# Fitting a nanobody to an acidic, aromatic site on a ParB/Sulfiredoxin domain

This site mixes carboxylates, which need polar or positive partners once shielded from water, with aromatic rings that offer nonpolar surface. A binder has to accommodate both. The target is a ParB/Sulfiredoxin domain-containing protein from the Terrabacteria group, possibly a single domain of it. All structures and binding effects here are predictions from modelled interfaces, not measurements.

Target: MNVKRVNNYLDPRFERGILMQHGGYIIDDEFPCKFLIINKHEAIVDYHDYSNIEEIIDEFRFYSRHITIFYDVNNNLLKEYDEVLLDKVKINELQPSQFFVDESKVDAISTWARKEDDFIIPVIKINNEIIILDGHTRLYLANQLGINEIFIYEDSVDDYISYFVQEAKRRGIDSVKALKVLPHASYFEKWLGFCNEYFNQ

Starting nanobody: EVQLVESGGGLVQPGGSLRLSCTASGMISRIKEMGWYRQAPGNQRELAATISKFGSANYADSVKGRFTISRDKNTVYLQMNSLKPEDTAVYYCHLRARGFSGLEFHYWGQGTQVTVSS

A model of the two together, with the target as the first chain:
């Protein structure tokens, strides 16, 4: 089974609110699956009648592990996971693990940005630092909007994160404010170049 | 640093069996898929079998019914039965893992030779 997240905020197969929360998925290049986040911990799943909904939910939870309770459109419980605790923190306390933000994503998100409750960020805590695992573009926008506090939850990550953080610091990227905005093509080229250097690809 | 260590290759007669194993070492928190690819002389590397995090297996048509892939945590196995001369190749262990921000990591073993010859 092929499960792909839709990253185009203008995809006509999905409502805008679904795409804004990264809840749009295509199964086997054909069937849409939609996650509607209804609060900080719960989502409704609108899916084609597949036998392996657990694999689809796992793909969604990679980006949204704090969502732990899933219902179908008829409010039947599909899956429940262990509780994930949220903390409220200041954006200026966060250490990036990337260097760039994609200008086209910043522009797209800026038309839908809401409130501090829309920013729930996976982190890892290492040596008294709170390291951003995902959501650099959203945090950049939140900072530009004057939103000073957001929610975090702790997640797990492979050992590459320490190297990425060291490289961010070497480049002077020690805060969300220091992230560098690039045009989409330049962002893709420079991000791919960095990843290839690390993995020798 | 992630490393994949393969074993179980060798020389076998047609109709014989071999069992390959591959163990991933290093910090790998988000394994999505493990599997085996093979490359015969003069050919491109091709899929033989994969197994997902949830135990869903996928096989190339040329090995269906003869090969069985299985997984125990960070170790993947390929049971190869009814081996044919055309199965002669270097078999590479492959691991696909997810990082954040759209990152996808591919790790490869050094390869283990399988030779099917009378």
């Amino acid at each position: 089974m092929n499960v792909k997240r839709v990253n185009n905020y203008l995809d006509p197969r999905f409502e805008r609110g679904i795409l804004m929360q990264h809840g749009g998925y295509i199964i086997d290049d054909e069937f849409p699956c939609k996650f509607l986040i209804i609060n900080k911990h719960e989502a409704i799943v609108d899916y084609h009648d597949y036998s392996n909904i657990e694999e689809i939910i796992d793909e969604f939870r990679f980006y949204s592990r704090h969502i732990t309770i899933f219902y179908d459109v008829n409010n039947n419980l599909l899956k429940e996971y262990d509780e994930v605790l949220l903390d409220k923190v200041k954006i200026n306390e966060l250490q990036p693990s990337q260097f760039f933000v994609d200008e086209s994503k910043v522009d797209a998100i800026s038309t839908w940005a809401r409130k501090e409750d829309d920013f729930i960020i996976p982190v890892i805590k290492i040596n008294n630092e709170i390291i951003i695992l995902d959501g650099h573009t959203r945090l950049y926008l939140a900072n530009q909007l004057g939103i000073n506090e957001i929610f975090i939850y702790e997640d797990s990550v492979d050992d590459y994160i320490s190297y990425f953080v060291q490289e961010a610091k070497r480049r002077g990227i020690d805060s969300v404010k220091a992230l560098k905005v690039l045009p989409h093509a330049s962002y893709f080229e420079k991000w791919l170049g960095f990843c290839n250097e690390y993995f020798n690809q | 640093e992630v490393q994949l260590v393969e074993s179980g290759g060798g020389l076998v007669q047609p109709g014989g069996s071999l069992r390959l194993s591959c163990t991933a070492s290093g910090m790998i928190s988000r394994i999505k898929e493990m599997g085996w690819y093979r490359q015969a002389p003069g050919n491109q590397r091709e899929l033989a079998a994969t197994i997902s995090k949830f135990g869903s297996a996928n096989y190339a048509d040329s090995v269906k019914g003869r090969f069985t892939i299985s997984r125990d945590k960070n170790t993947v196995y390929l049971q190869m039965n009814s081996l044919k001369p055309e199965d002669t190749a270097v078999y590479y262990c492959h691991l696909r893992a997810r990082g954040f921000s759209g990152l996808e990591f591919h790790y490869w073993g050094q390869g283990t030779q399988v030779t099917v010859s009378s």

Numbering is sequential along each chain rather than an antibody scheme. Mutated residues belong to the nanobody, and the residues they contact belong to the target. The starting design is the first lead.

## 1. Arg30Gln

Arg30 in CDR1 forms a salt bridge with Asp155, hydrogen-bonds to the Ser156 backbone and rests on Phe62, though it also lies near the like-charged Arg65. The glutamine variant ranks lower and is dropped. It yields no reliable pose, so losing the salt bridge is only a possible cause.

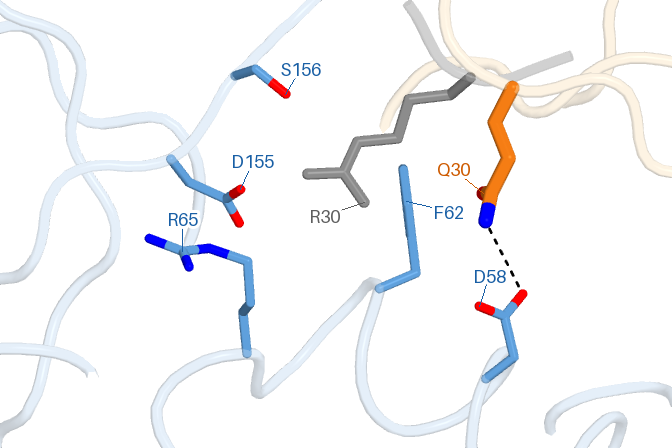
Arg30Gln near Phe62, Arg65, Asp155 and Ser156, with the old side chain gray, the new one orange and target residues blue. In every panel, a dashed line is a polar contact in that particular model; the text follows the consensus of the predictions, so the two can differ.

## 2. Arg30Ser, Lys53Arg and Gly99Leu

Arg30 changes along with CDR2's Lys53, which pairs with Asp58, and CDR3's Gly99, which grazes Phe62 and Tyr160. The combination is expected to enhance affinity and becomes the current lead.

In a shifted pose, Leu99 lies against Tyr160, Cys195 and Phe199, Ser30 keeps only the Phe62 contact, and Arg53 brushes Asp58 and Phe62. Added nonpolar burial is a plausible benefit, but this variant cannot separate the three mutations.

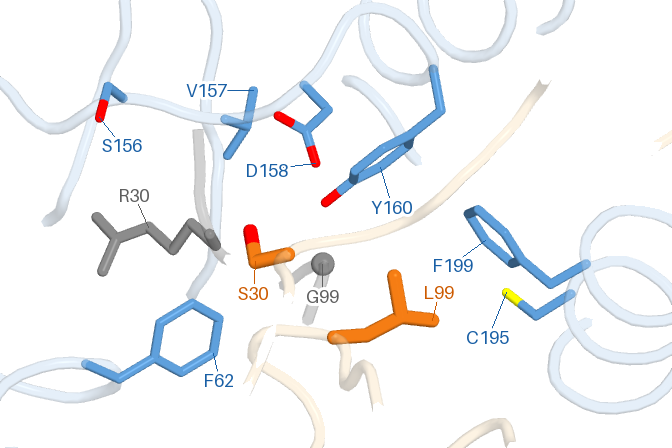
Arg30Ser and Gly99Leu beside Phe62, Asp158, Tyr160, Cys195 and Phe199.

## 3. Leu99Gly

This reversion removes the side chain lying on Tyr160, Cys195 and Phe199. It ranks far lower, so leucine stays. Gly99 makes no lasting contact, the pose moves, and the nanobody's Ser29 leaves Tyr160 and Phe199. With the other two mutations still present, the result suggests that Leu99 contributes substantially.

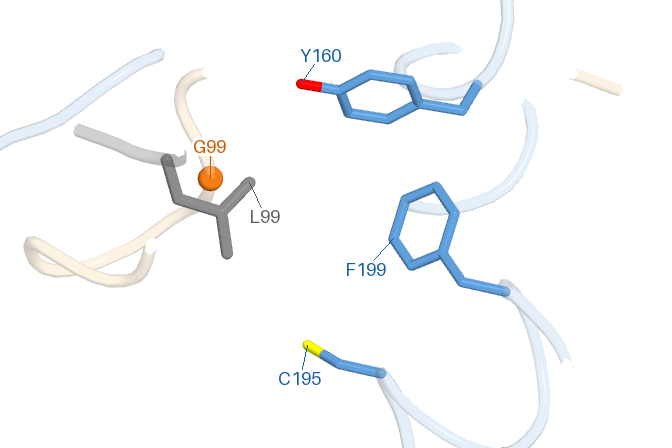
Leu99Gly with Tyr160, Cys195 and Phe199.

## 4. Leu99Glu

The same leucine, on its nonpolar patch, becomes an acid. Predicted affinity is about unchanged, and the current lead stands. The pose shifts, with Glu99 forming a salt bridge to Arg5 and both packing and hydrogen-bonding with Tyr63. These new partners apparently compensate for the old ones, which glycine has no side chain to do.

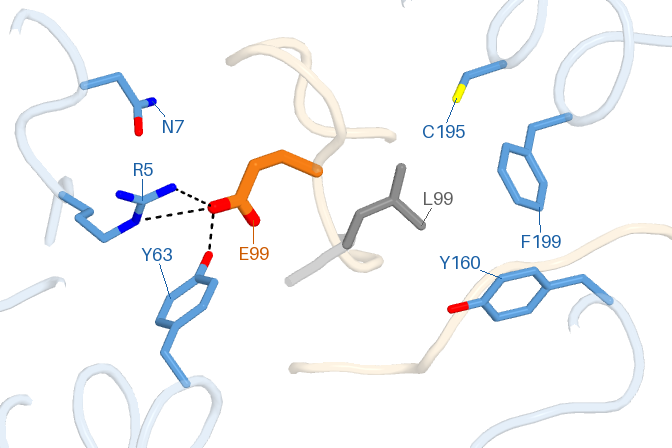
Leu99Glu among Arg5, Tyr63, Tyr160 and Phe199.

## 5. Ser29Thr and Gly102His

Ser29 in CDR1 sits against Tyr160 and Phe199, while Gly102 in CDR3 skims Arg5, Asn7 and Tyr63. Changing both is expected to hurt, and neither mutation is kept.

Thr29 retains serine's partners, and His102 only just reaches Tyr187 and Trp191. As the pose moves, the nanobody's Phe100 loses its Phe62 contact and its backbone bond to Arg5. A disturbed CDR3 may be responsible, though threonine's share is unknown.

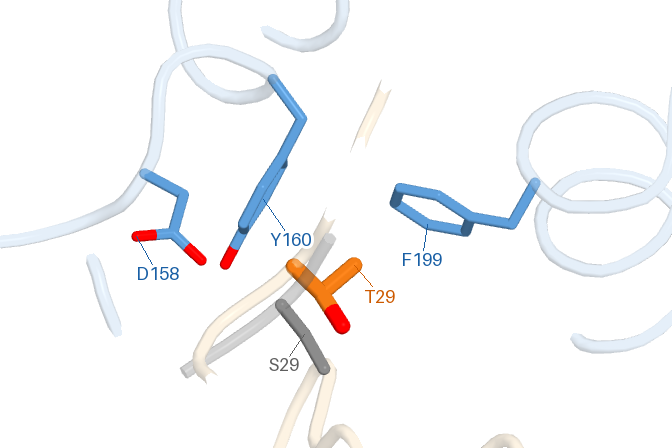
Ser29Thr next to Asp158, Tyr160 and Phe199.

## 6. Asn58Tyr and Phe100Glu

CDR2's Asn58 has only a glancing contact with Met1. Phe100 nestles among Phe62, Leu133, Asp134 and Val157, and its backbone bonds to Arg5. This variant ranks far below the current lead and has no dependable pose. Placing a carboxylate in a largely nonpolar pocket beside Asp134 is the likelier problem, but neither mutation is tested alone.

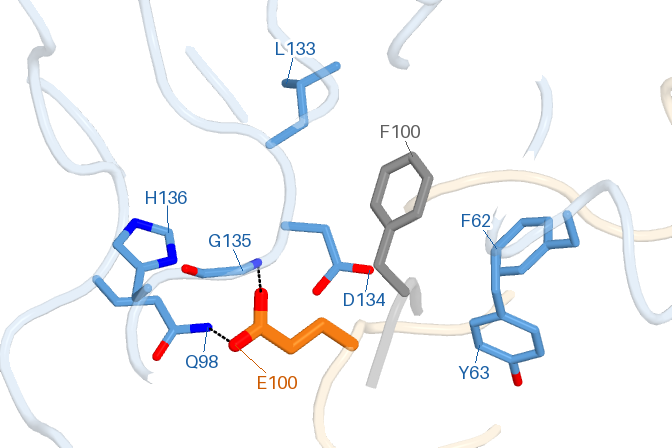
Phe100Glu with Phe62, Tyr63, Leu133 and Asp134.

## 7. Met27Val, Ser30Val and Gly102Trp

In CDR1, Met27 leans on Tyr198 and Ser30 on Phe62, while CDR3's Gly102 passes lightly by Arg5, Asn7 and Tyr63. The trio is expected to reduce affinity sharply and is discarded. No trustworthy pose emerges to show whether the branched valines or the bulky tryptophan are at fault.

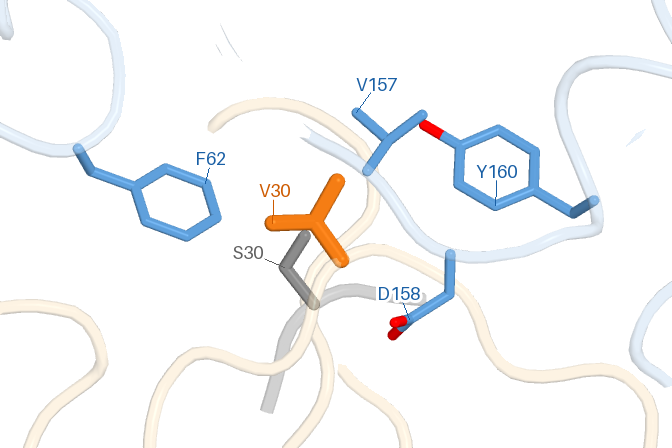
Ser30Val near Phe62, Val157, Asp158 and Tyr160.

## 8. Arg98Leu and Gly102Tyr

CDR3's Arg98 forms a salt bridge with Glu59 and lies along Phe62, whereas Gly102 contacts little. Replacing both ranks much lower, leaving the current lead in place.

Leu98 meets Phe62 and Tyr63. Tyr102 hydrogen-bonds to the target's Gln98, Tyr187 and Trp191 and rests on Leu192. These gains seemingly cannot offset the loss of the salt bridge and of the nanobody's hydrogen bonds to Asn2, Val3 and Arg5.

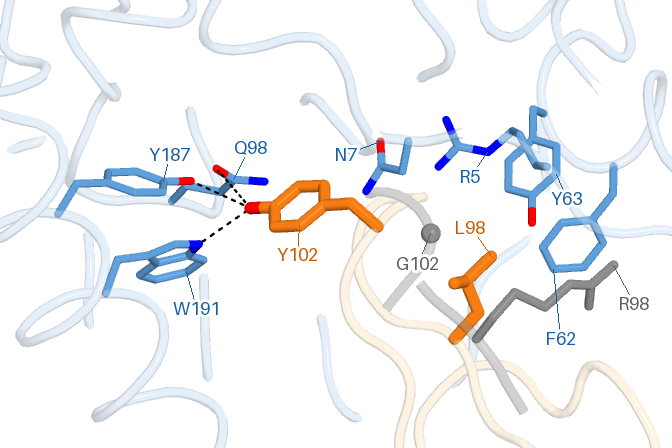
Arg98Leu and Gly102Tyr with Phe62, Tyr63, Gln98, Tyr187 and Trp191 of the target.

## 9. Ser30Asp and Gly102Ala

Ser30, touching Phe62, becomes acidic, and Gly102, near Arg5, Asn7 and Tyr63, gains a methyl group. Affinity is expected to fall, so the pair is set aside.

Asp30 packs among Phe62, Val157 and Tyr160 and hydrogen-bonds to Tyr160 and the Asp158 backbone, but its charge lies close to Asp158's own. Ala102 adds little, and the bonds to Asn2, Val3 and Arg5 vanish again. Repulsion, an altered CDR3 backbone or both could explain the result.

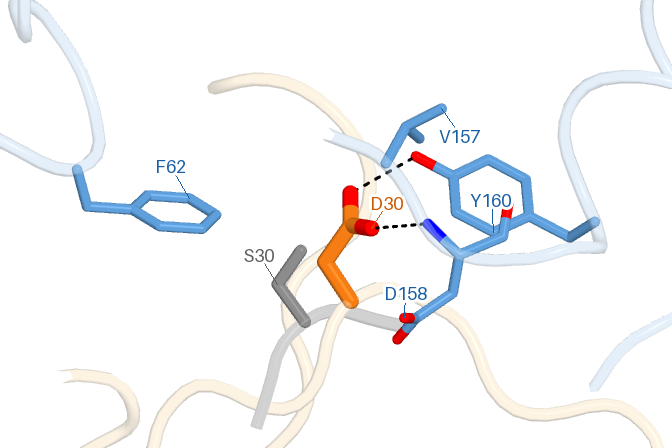
Ser30Asp beside Phe62, Val157, Asp158 and Tyr160.

## 10. Gly102Phe

Gly102, with its faint contacts to Arg5, Asn7 and Tyr63, now changes alone. Phenylalanine is expected to hurt badly and is not kept. It gives no reliable pose. Every variant replacing this glycine ranks lower, suggesting that the loop needs its small size or backbone freedom, although only this one isolates the position.

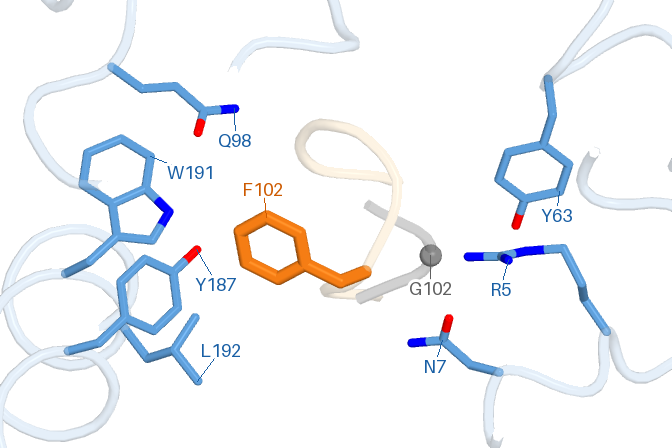
Gly102Phe among Arg5, Asn7, Tyr63, Tyr187 and Trp191.

## 11. Ser101Asn

Ser101 in CDR3 hydrogen-bonds to Arg5 through its backbone. The asparagine variant ranks about level, and serine is retained. Asn101 only skirts Arg5, Asn7, Trp191 and Leu192, so neither side chain appears to contribute much.

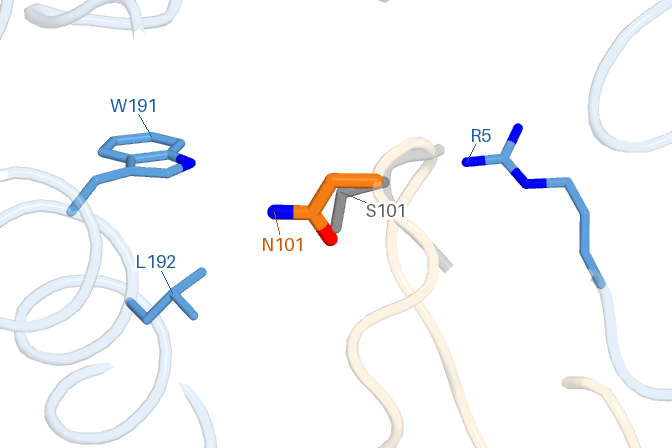
Ser101Asn near Arg5, Trp191 and Leu192.

## 12. Ser30Leu

Ser30 touches only Phe62. Leucine here is expected to help, and this variant becomes the current lead.

Leu30 settles against Asp158, Tyr160 and Phe199. The backbones of nanobody residues 28 to 30 now all hydrogen-bond to Asp158, while Met27 leaves Tyr198 and Ser29 leaves Tyr160 and Phe199. The gain may reflect this reseating of CDR1 as much as leucine's own packing.

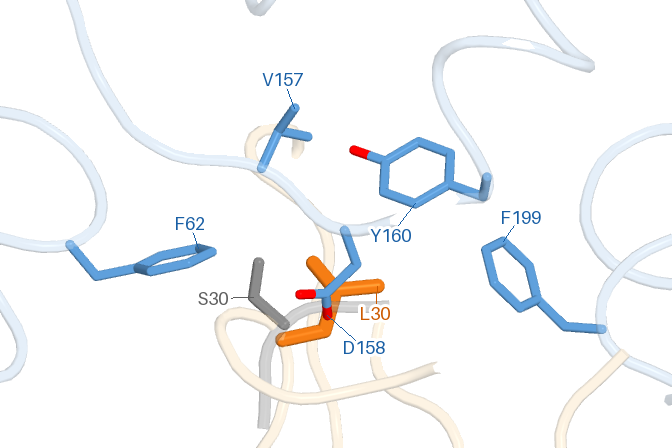
Ser30Leu with Phe62, Asp158, Tyr160 and Phe199.

## 13. Leu99Arg

In the current lead, Leu99 rests on Phe199. With arginine, the design ranks far lower, lacks a credible pose and is dropped. Charge alone is a poor explanation, since glutamate was tolerated in the earlier lead. A long cation may suit neither the nonpolar patch nor the alternative position beside Arg5.

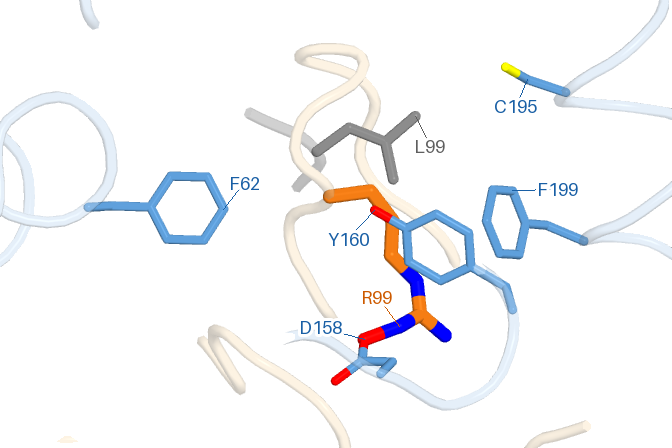
Leu99Arg near Phe62, Tyr160, Cys195 and Phe199.

## 14. Phe105Ala

Phe105 in CDR3 covers Cys195, Asn196, Phe199 and Gln201 at the target's C-terminal end. Trimming it is expected to reduce affinity greatly, so the ring stays. Ala105 holds no persistent contact, and the Leu30 backbone also loses Asp158. The ring probably both buries nonpolar surface and steadies the wider interface.

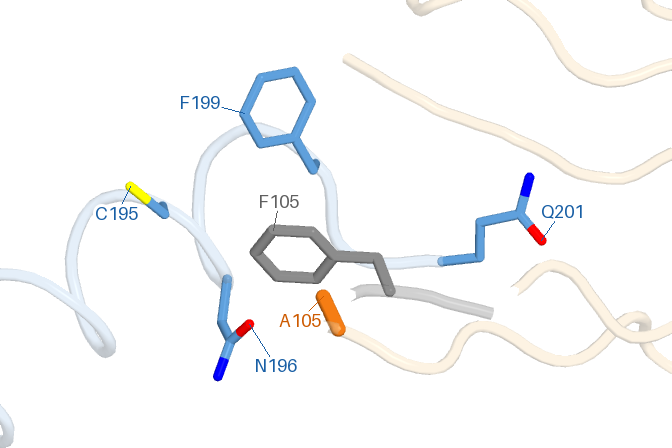
Phe105Ala with Cys195, Asn196, Phe199 and Gln201.

## 15. Ile28Thr and Leu30Gly

Both CDR1 residues bond to Asp158 through their backbones, and Leu30 also lies against Asp158, Tyr160 and Phe199. The double mutant ranks higher and takes over as the current lead.

Thr28 and Gly30 preserve the backbone bonds, while the nanobody's Met27 gains contact with Asp158 and Leu99 regains Tyr160. Leucine's bulk at position 30 thus seems dispensable here, and loop placement may matter more. Neither mutation can be credited separately.

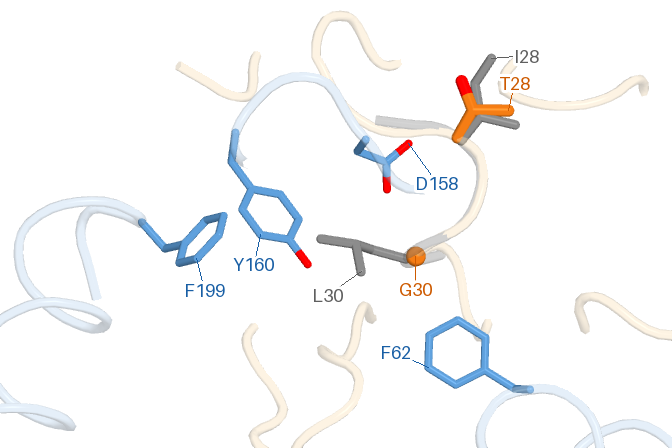
Ile28Thr and Leu30Gly beside Phe62, Asp158, Tyr160 and Phe199.

## 16. Ser29Tyr, Lys32Asn and Arg98Thr

Ser29 hydrogen-bonds to Asp158. CDR1's Lys32 and CDR3's Arg98 both form salt bridges with Glu59, and they also contact the Val3 backbone and Phe62, respectively. Together the mutations are expected to hurt severely, and none is carried forward.

Tyr29 spreads over Ser156, Val157 and Asp158, keeping its backbone bond but losing serine's others. Asn32 offers Glu59 a neutral hydrogen bond, and Thr98 scarcely reaches Phe62 or Tyr63. The nanobody's Arg53 switches from Asp58 to Glu59. Weaker charge pairing is a likely cost, though Tyr29 may contribute.

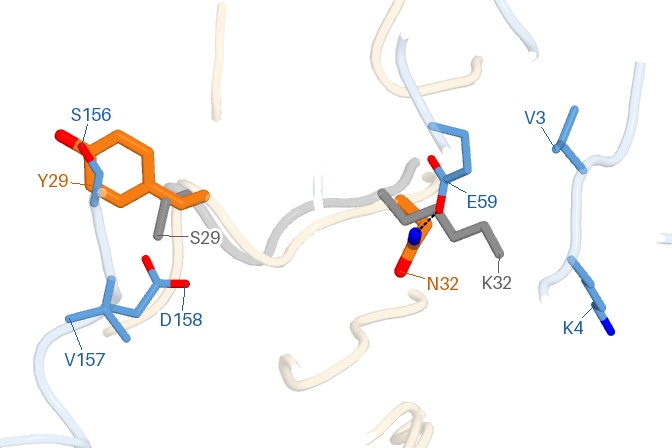
Ser29Tyr and Lys32Asn with Val3, Glu59, Ser156, Val157 and Asp158.

## 17. Ser56Arg, Arg96Tyr and Arg98Ser

CDR2's Ser56 hydrogen-bonds to Glu55 and CDR3's Arg96 to Asn2, while Arg98 engages Glu59 and Phe62. This variant ranks far lower, and the current lead holds.

Arg56 gains a salt bridge to Glu55, but Tyr96 merely grazes Lys4 and Ser98 hardly meets Phe62 or Tyr63. Arg53 again abandons Asp58 for Glu59. Every variant lacking Arg98 ranks far lower, which points to its importance, although each carries other mutations.

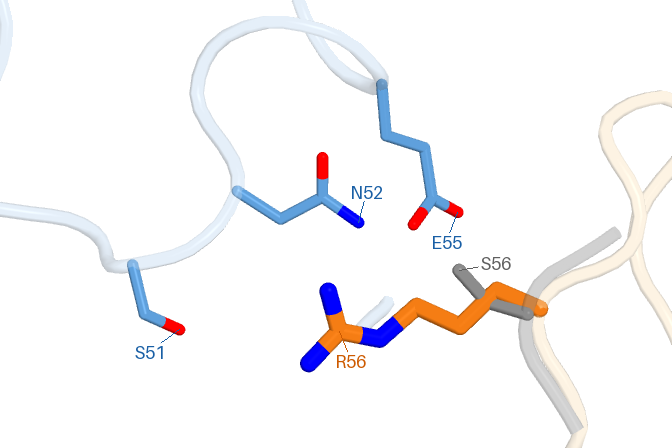
Ser56Arg near Ser51, Asn52 and Glu55.

## The final design and what the target wants

The best design is variant 15, which ranks far above the start and has a confidently predicted interface. Its net mutations are Ile28Thr, Arg30Gly, Lys53Arg and Gly99Leu.

Final nanobody: EVQLVESGGGLVQPGGSLRLSCTASGMTSGIKEMGWYRQAPGNQRELAATISRFGSANYADSVKGRFTISRDKNTVYLQMNSLKPEDTAVYYCHLRARLFSGLEFHYWGQGTQVTVSS

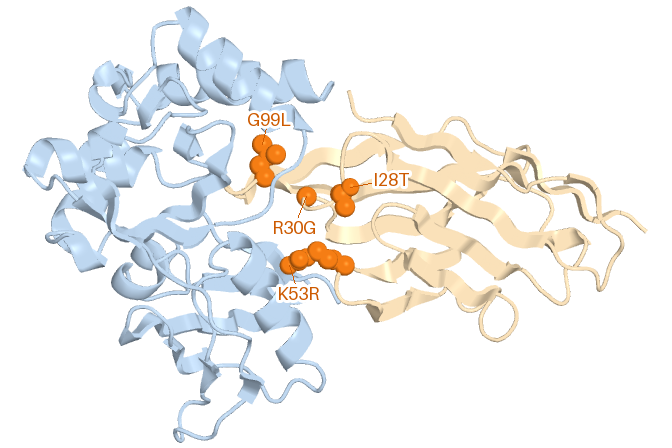
The final complex, with the target pale blue, the nanobody pale orange and side chains that differ from the start as orange spheres.

The predictions favor nonpolar CDR3 side chains on the target's aromatic surfaces: Leu99 on Tyr160 and Phe199, Phe105 on Phe199, and Phe100 in the pocket of Phe62, Leu133 and Val157. Single mutations support the first two, although glutamate at 99 can break even in another pose.

The target's acidic helix is matched by cations and hydrogen-bond donors, with the nanobody's Lys32 and Arg98 on Glu59, Arg53 on Asp58, and Ser52 and Ser56 on Glu55. The target's Asp158 is held by the CDR1 backbone at 28 to 30 and by Ser29, an arrangement compatible with leucine or glycine at 30.

On the nanobody, the predictions argue against glycine or arginine at 99, trimming Phe105, and enlarging Gly102. With less certainty, because those mutations come in combinations, they also disfavor removing Arg98 or placing acids at 30 or 100.